Mutational analysis of a minibinder against eIF-2 beta

The target was eukaryotic translation initiation factor eIF-2 beta from Klosneuvirinae.

Target sequence: MELYTTEYLVNRLYTELSDHTSSSKKLSLEKPEISSVNKKTYISNFKSLCTKLNRDTNDVKMFFEKELQTSVSINQDGGLVITGMFKQPGLLKIFTNYIKEYVTCKECNSCDTEIIKENRITYLKCNKCLSKKAFN

Starting binder sequence: SKFERFMYILARFMQKNPDLVMEFIQDTIIFLMFNKNAPDEQVYRDFKEFMKEDPSLEKLFEKLEKEDEEGLKEFLKQTKESLQ

Nothing here was measured; every structure and outcome is a computed prediction.

With V21→F/L32→F, predicted affinity fell below that of the starting design. Both mutations put aromatic rings into the binder's second helix. Neither sequence could be placed reliably on the target, so contacts offered no explanation, and the start remained the running best.

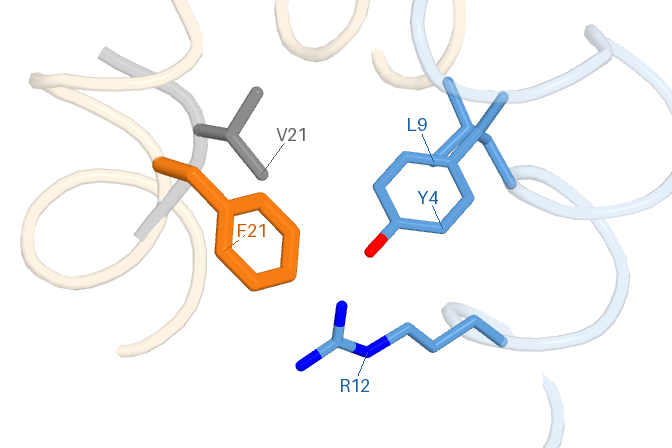
Binder mutation V21→F near target Y4, L9 and R12, with the old side chain gray, the new one orange and target residues blue. Only one of the repeated predictions is pictured each time, with dashes for its possible hydrogen bonds; the discussion ignores those that don't recur across predictions.

With V21→L alone, the binder's predicted hold on the target tightened, and this design became the running best. The complex could now be modelled, although binder L21 made no consistent target contact. Leucine favors helices more than valine does, so the benefit may have been indirect.

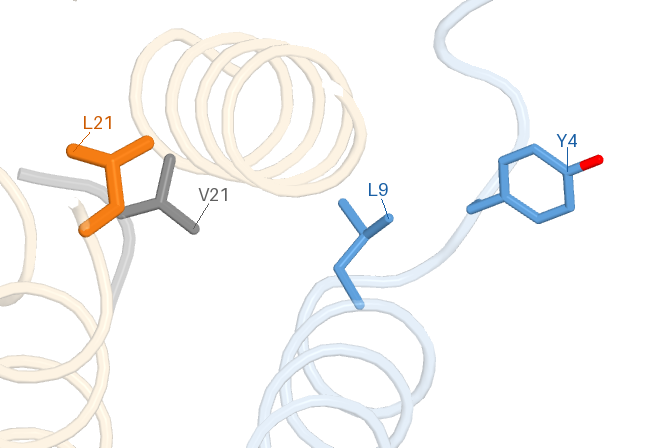
V21→L, with target Y4 and L9.

The design with L10→F/Q26→N was expected to bind worse than the running best. Binder L10, in the first helix, had rested against target L13, and binder Q26, in the second, against target L17. Enlarging one and shortening the other left no dependable binding geometry, and either could have been responsible.

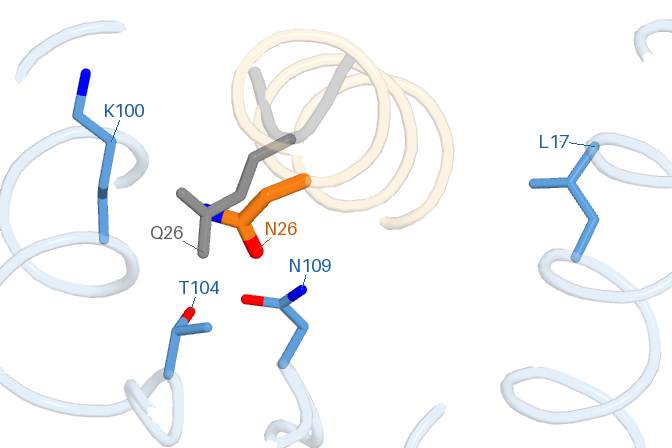
Q26→N, with target L17, K100, T104 and N109.

Against the running best, I25→V/Q26→D was predicted to make a poorer binder. Binder I25 and Q26 had covered target L13 and L17, respectively, and the new complex was uncertain. Shorter side chains, one now charged, probably suited these leucines less well.

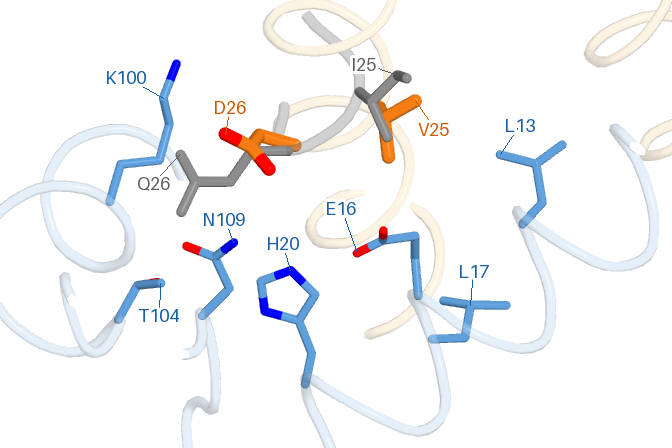
I25→V/Q26→D, with target L13, E16, L17, H20, K100, T104 and N109.

The sequence containing N35→L was predicted to bind far more loosely. Binder N35, in the loop after the second helix, had formed a hydrogen bond with target K31. Leucine is similar in size but its side chain cannot make that bond, which may explain why the binder no longer docked convincingly.

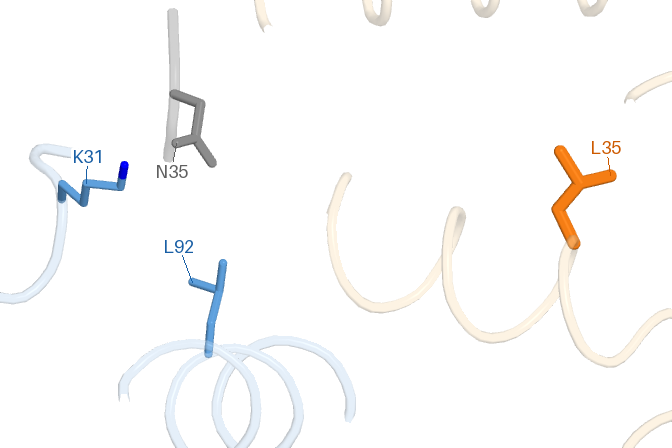
N35→L, with the variant laid onto the earlier design's pose, beside target K31 and L92.

For D27→S/N35→D, computed affinity dropped sharply. Binder D27, in the second helix, had formed salt bridges with target K93 and K100, which neutral serine cannot do. Aspartate at 35 might have complemented target K31, but the pair gave no trustworthy complex in which to judge it.

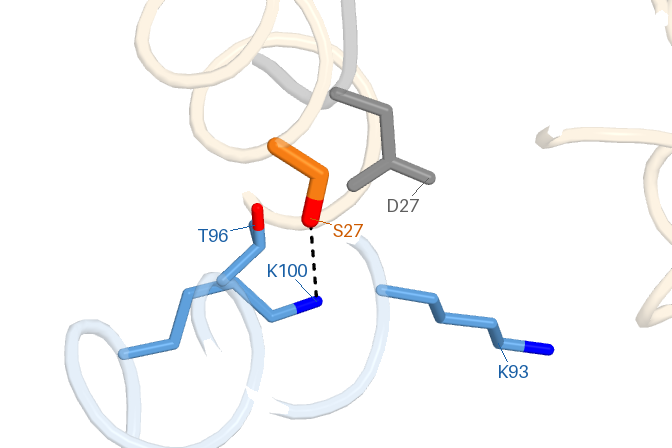
D27→S, with target K93, T96 and K100.

With E4→T/Q42→W, the modelled hold loosened greatly. Binder E4, in the first helix, had lain against target T6, while binder Q42, in the third, had only grazed target K31. The binding mode became unresolved, a larger effect than these modest contacts readily explained.

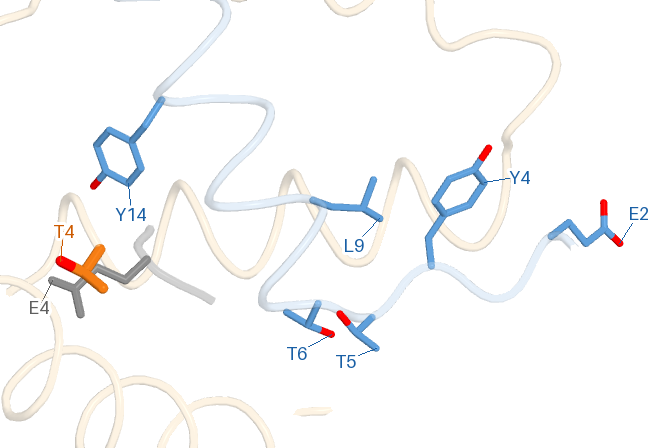
E4→T, with target E2, Y4, T5, T6, L9 and Y14.

The Q26→N/F34→W design was expected to bind less well. Binder F34, at the end of the second helix, had filled a hydrophobic pocket of target L29, P32, L92, F95 and I99. No reliable placement survived. Tryptophan may have been too bulky, but Q26→N again altered the contact with target L17, so the effects could not be separated.

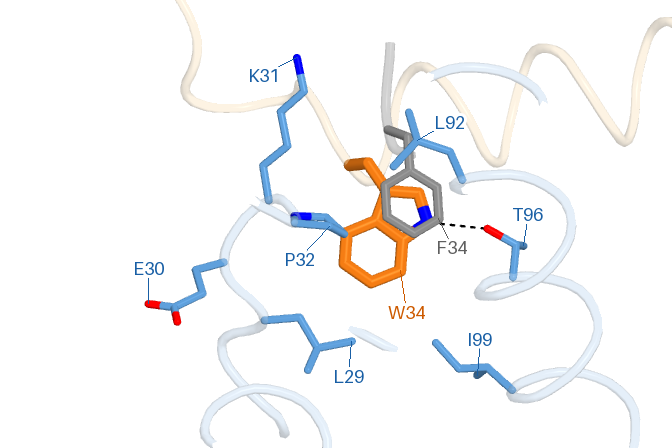
F34→W, with target L29, E30, K31, P32, L92, T96 and I99.

Against the running best, D27→G was predicted to leave a much poorer binder. It removed the carboxylate that had paired with target K93 and K100, and the complex lost definition. Glycine also destabilizes helices, but the similar result in the serine-containing design suggested that the charge mattered.

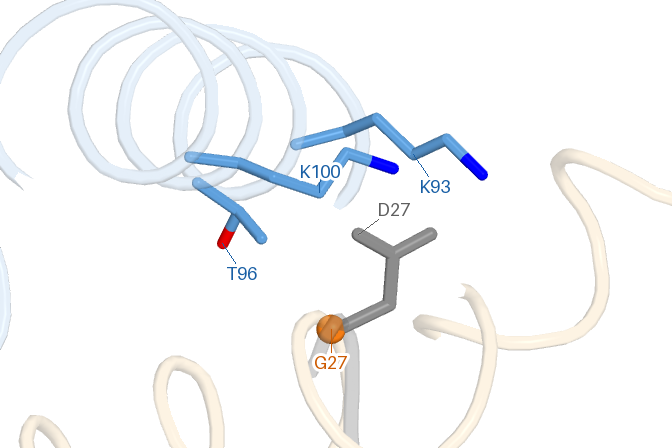
D27→G, with target K93, T96 and K100.

The sequence containing L57→Q/Q84→N bound more tightly in the prediction and became the running best. Binder position 57, in the fourth helix, brushed target K93 both before and after, and terminal position 84 had no persistent contact in either form. A polar amide may suit the lysine's surroundings better than leucine, but the contacts did not explain the gain.

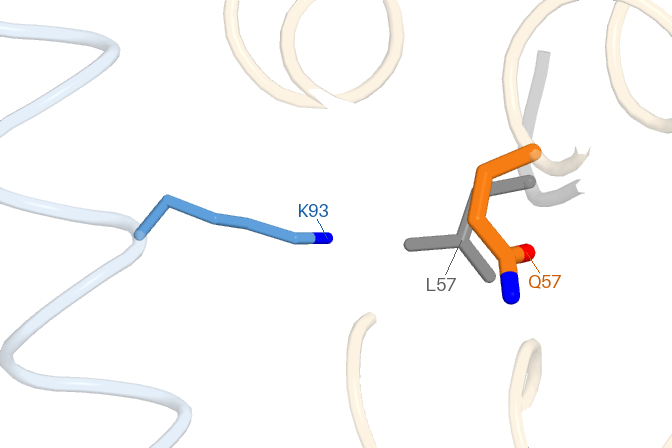
L57→Q, with target K93.

For I30→V/K36→E, predicted affinity diminished. Binder I30, in the second helix, had reached target T96, I99 and K100, whereas the shorter valine missed K100. Binder loop position 36 exchanged packing against target S28 for a hydrogen bond to it. The binder also shifted: its M7, Y8 and A11 gained contacts with target Y14, T6 and L9, respectively, while its I25 lost target L13. The new contacts apparently did not make up for the losses.

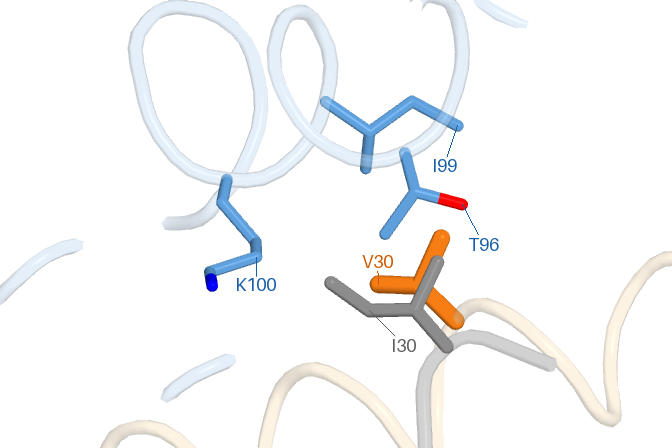
I30→V, with target T96, I99 and K100.

With D54→E, the computed hold weakened. Binder D54, in a loop, had only lightly contacted target K93. Glutamate kept the charge but left the docking uncertain, hinting that side-chain length mattered, although so faint a contact explained little.

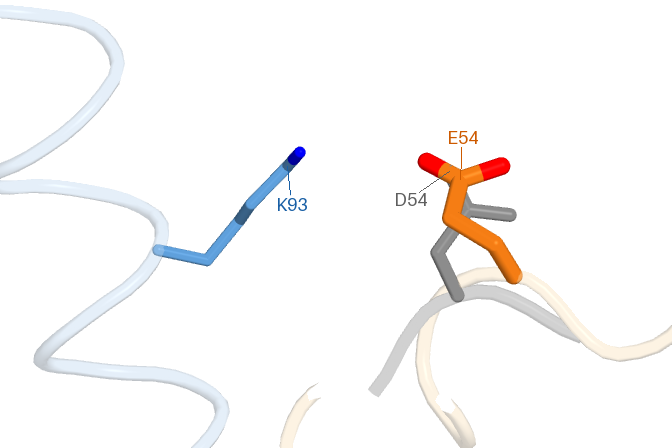
D54→E, with target K93.

The M22→I/I30→Q design was expected to bind much worse. Binder M22 had nestled against target Y4 and L9, and binder I30 against target T96, I99 and K100. No credible complex emerged. Branched isoleucine may have fitted less well than flexible methionine, and polar glutamine may have been ill suited to the surface around target I99.

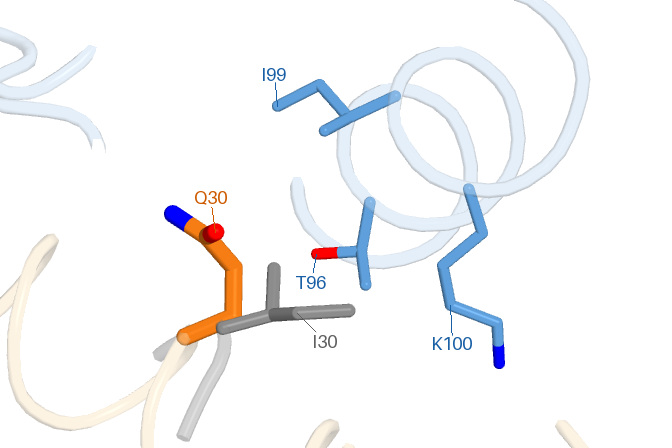
I30→Q, with target T96, I99 and K100.

Against the running best, E23→D/N35→E was predicted to give a far weaker binder. Binder E23, in the second helix, had formed a salt bridge with target K100, and binder N35 a hydrogen bond with target K31. Both replacements could in principle pair with lysine, yet the binder found no settled position. As with D27→S/N35→D, an acid near target K31 did not guarantee a benefit.

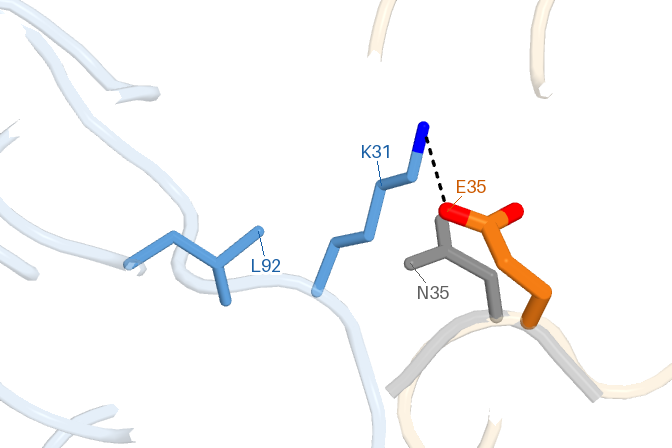
N35→E, with target K31 and L92.

The sequence containing F34→L/A38→G was modelled as binding far more loosely, with no well-defined complex. Leucine probably underfilled the pocket of target L29, P32, L92, F95 and I99. Binder A38 had merely skimmed target H20, but glycine could also have made its loop more flexible.

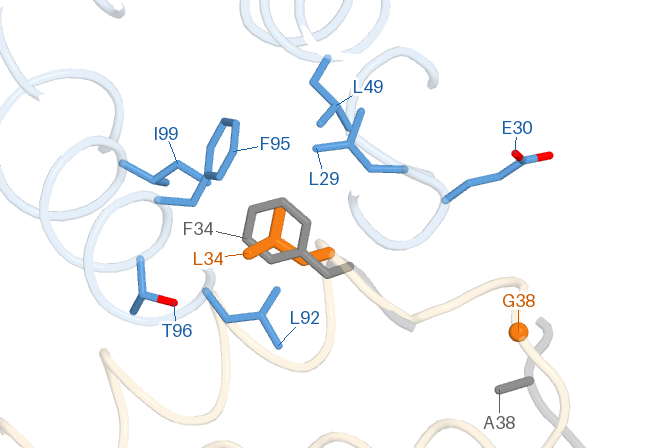
F34→L/A38→G, with target L29, E30, L49, L92, F95, T96 and I99.

For Q26→R/Q57→L, predicted affinity fell steeply. In the running best, binder Q26 lay just within reach of target Y4 and K100, and binder Q57 of target K93. The new placement was unreliable. Arginine may have been repelled by target K100, while the return to leucine undid part of an earlier favorable pair.

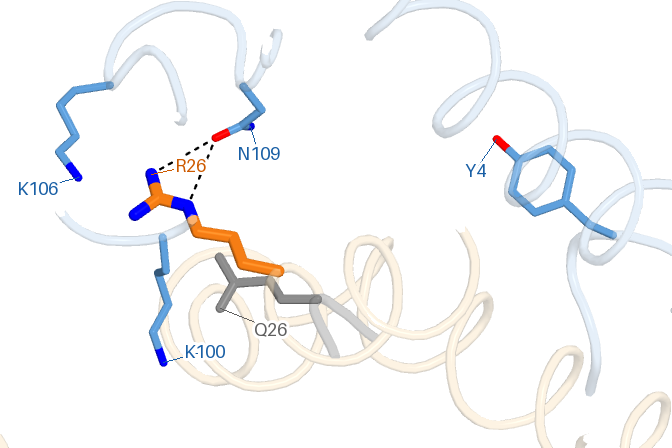
Q26→R, with target Y4, K100, K106 and N109.

With T28→N, the predicted hold slackened markedly. Binder T28, in the second helix, had made only glancing contact with target L13, yet its replacement left the complex unresolved. The contacts did not account for this, though asparagine may have disturbed the binder's own helix.

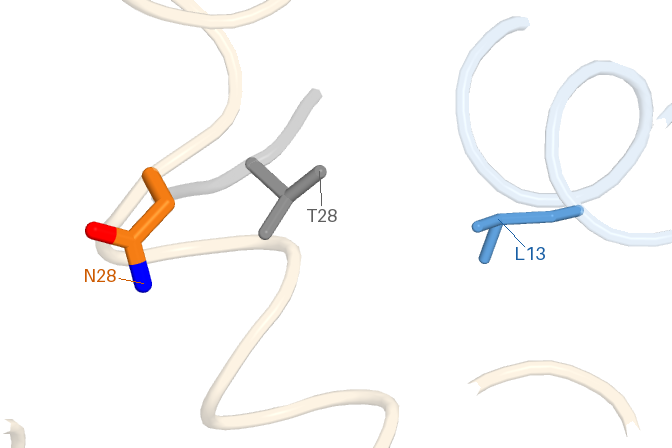
T28→N, with target L13.

The M14→Y/E23→D design was expected to bind much better and became the running best. Binder M14, in the first helix, had leaned on target T6 and L9, whereas the tyrosine made no lasting target contact. Binder D23 preserved the salt bridge to target K100. The binder shifted, bringing its F3 and M7 against target Y14 and its Y8 against target T6. This repacking may have produced the gain, though neither mutation was tested alone. It also suggested that N35→E had been the liability in E23→D/N35→E.

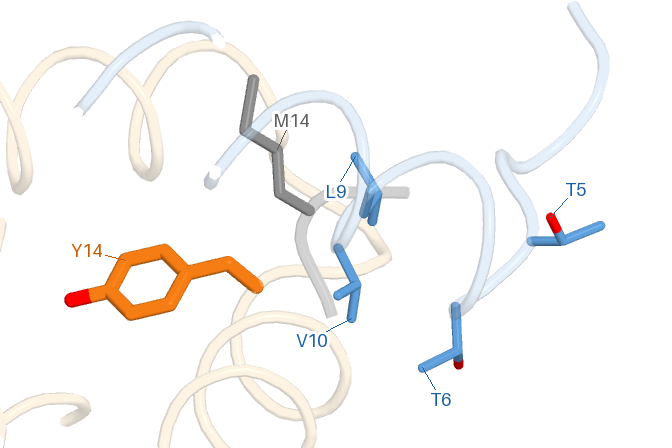
M14→Y, with target T5, T6, L9 and V10.

Against the running best, K16→L/L21→T was predicted to leave binding about the same, and it was not carried forward. Binder loop position 16 lost a marginal contact with target L3, and position 21 lost its packing against target L13. Binder F3 and I29 gained contacts with target L17, while binder D54 lost its salt bridge to target K93. These changes may have roughly cancelled.

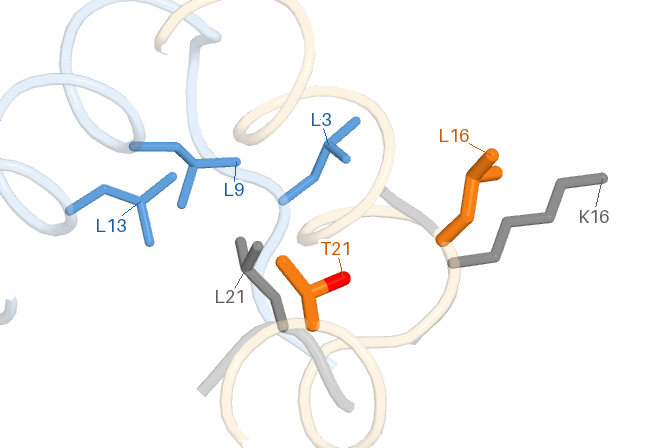
K16→L/L21→T, with target L3, L9 and L13.

The best design overall carried M14→Y/V21→L/E23→D/L57→Q/Q84→N. It was predicted to bind far better than the start, with a confidently modelled interface.

Final binder sequence: SKFERFMYILARFYQKNPDLLMDFIQDTIIFLMFNKNAPDEQVYRDFKEFMKEDPSQEKLFEKLEKEDEEGLKEFLKQTKESLN

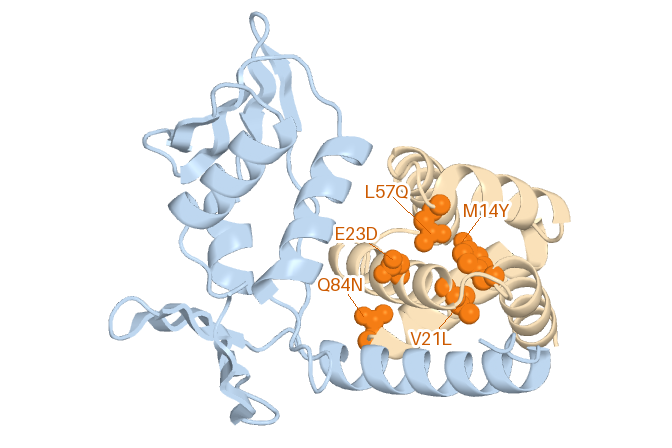
The final complex, with the target pale blue, the binder pale orange and side chains differing from the start shown as orange spheres.

Overall, the predictions favored two hydrophobic contact areas supported by polar pairings. Target L9, L13, Y14 and L17 were covered by nonpolar binder residues, including F3, M7, L10, A11, L21 and I25. On the target surface around L92, F95, T96 and I99, the preferred binder residues were phenylalanine at 34 and isoleucine at 30, supported by F31 and F50, although their replacements were tested only in pairs. Target K93 and K100 called for acids, with aspartate at binder positions 27 and 54 and either acid at 23. Target K31 was best served by asparagine at binder position 35, alongside a salt bridge from binder D46.

The predictions argued against removing the charge at binder position 27, replacing N35, lengthening D54 or putting asparagine at 28, and less directly against resizing F34, trimming I30 or making it polar, and exchanging Q26. The favorable mutations left these residues intact and mostly fell at positions with little or no direct target contact afterwards.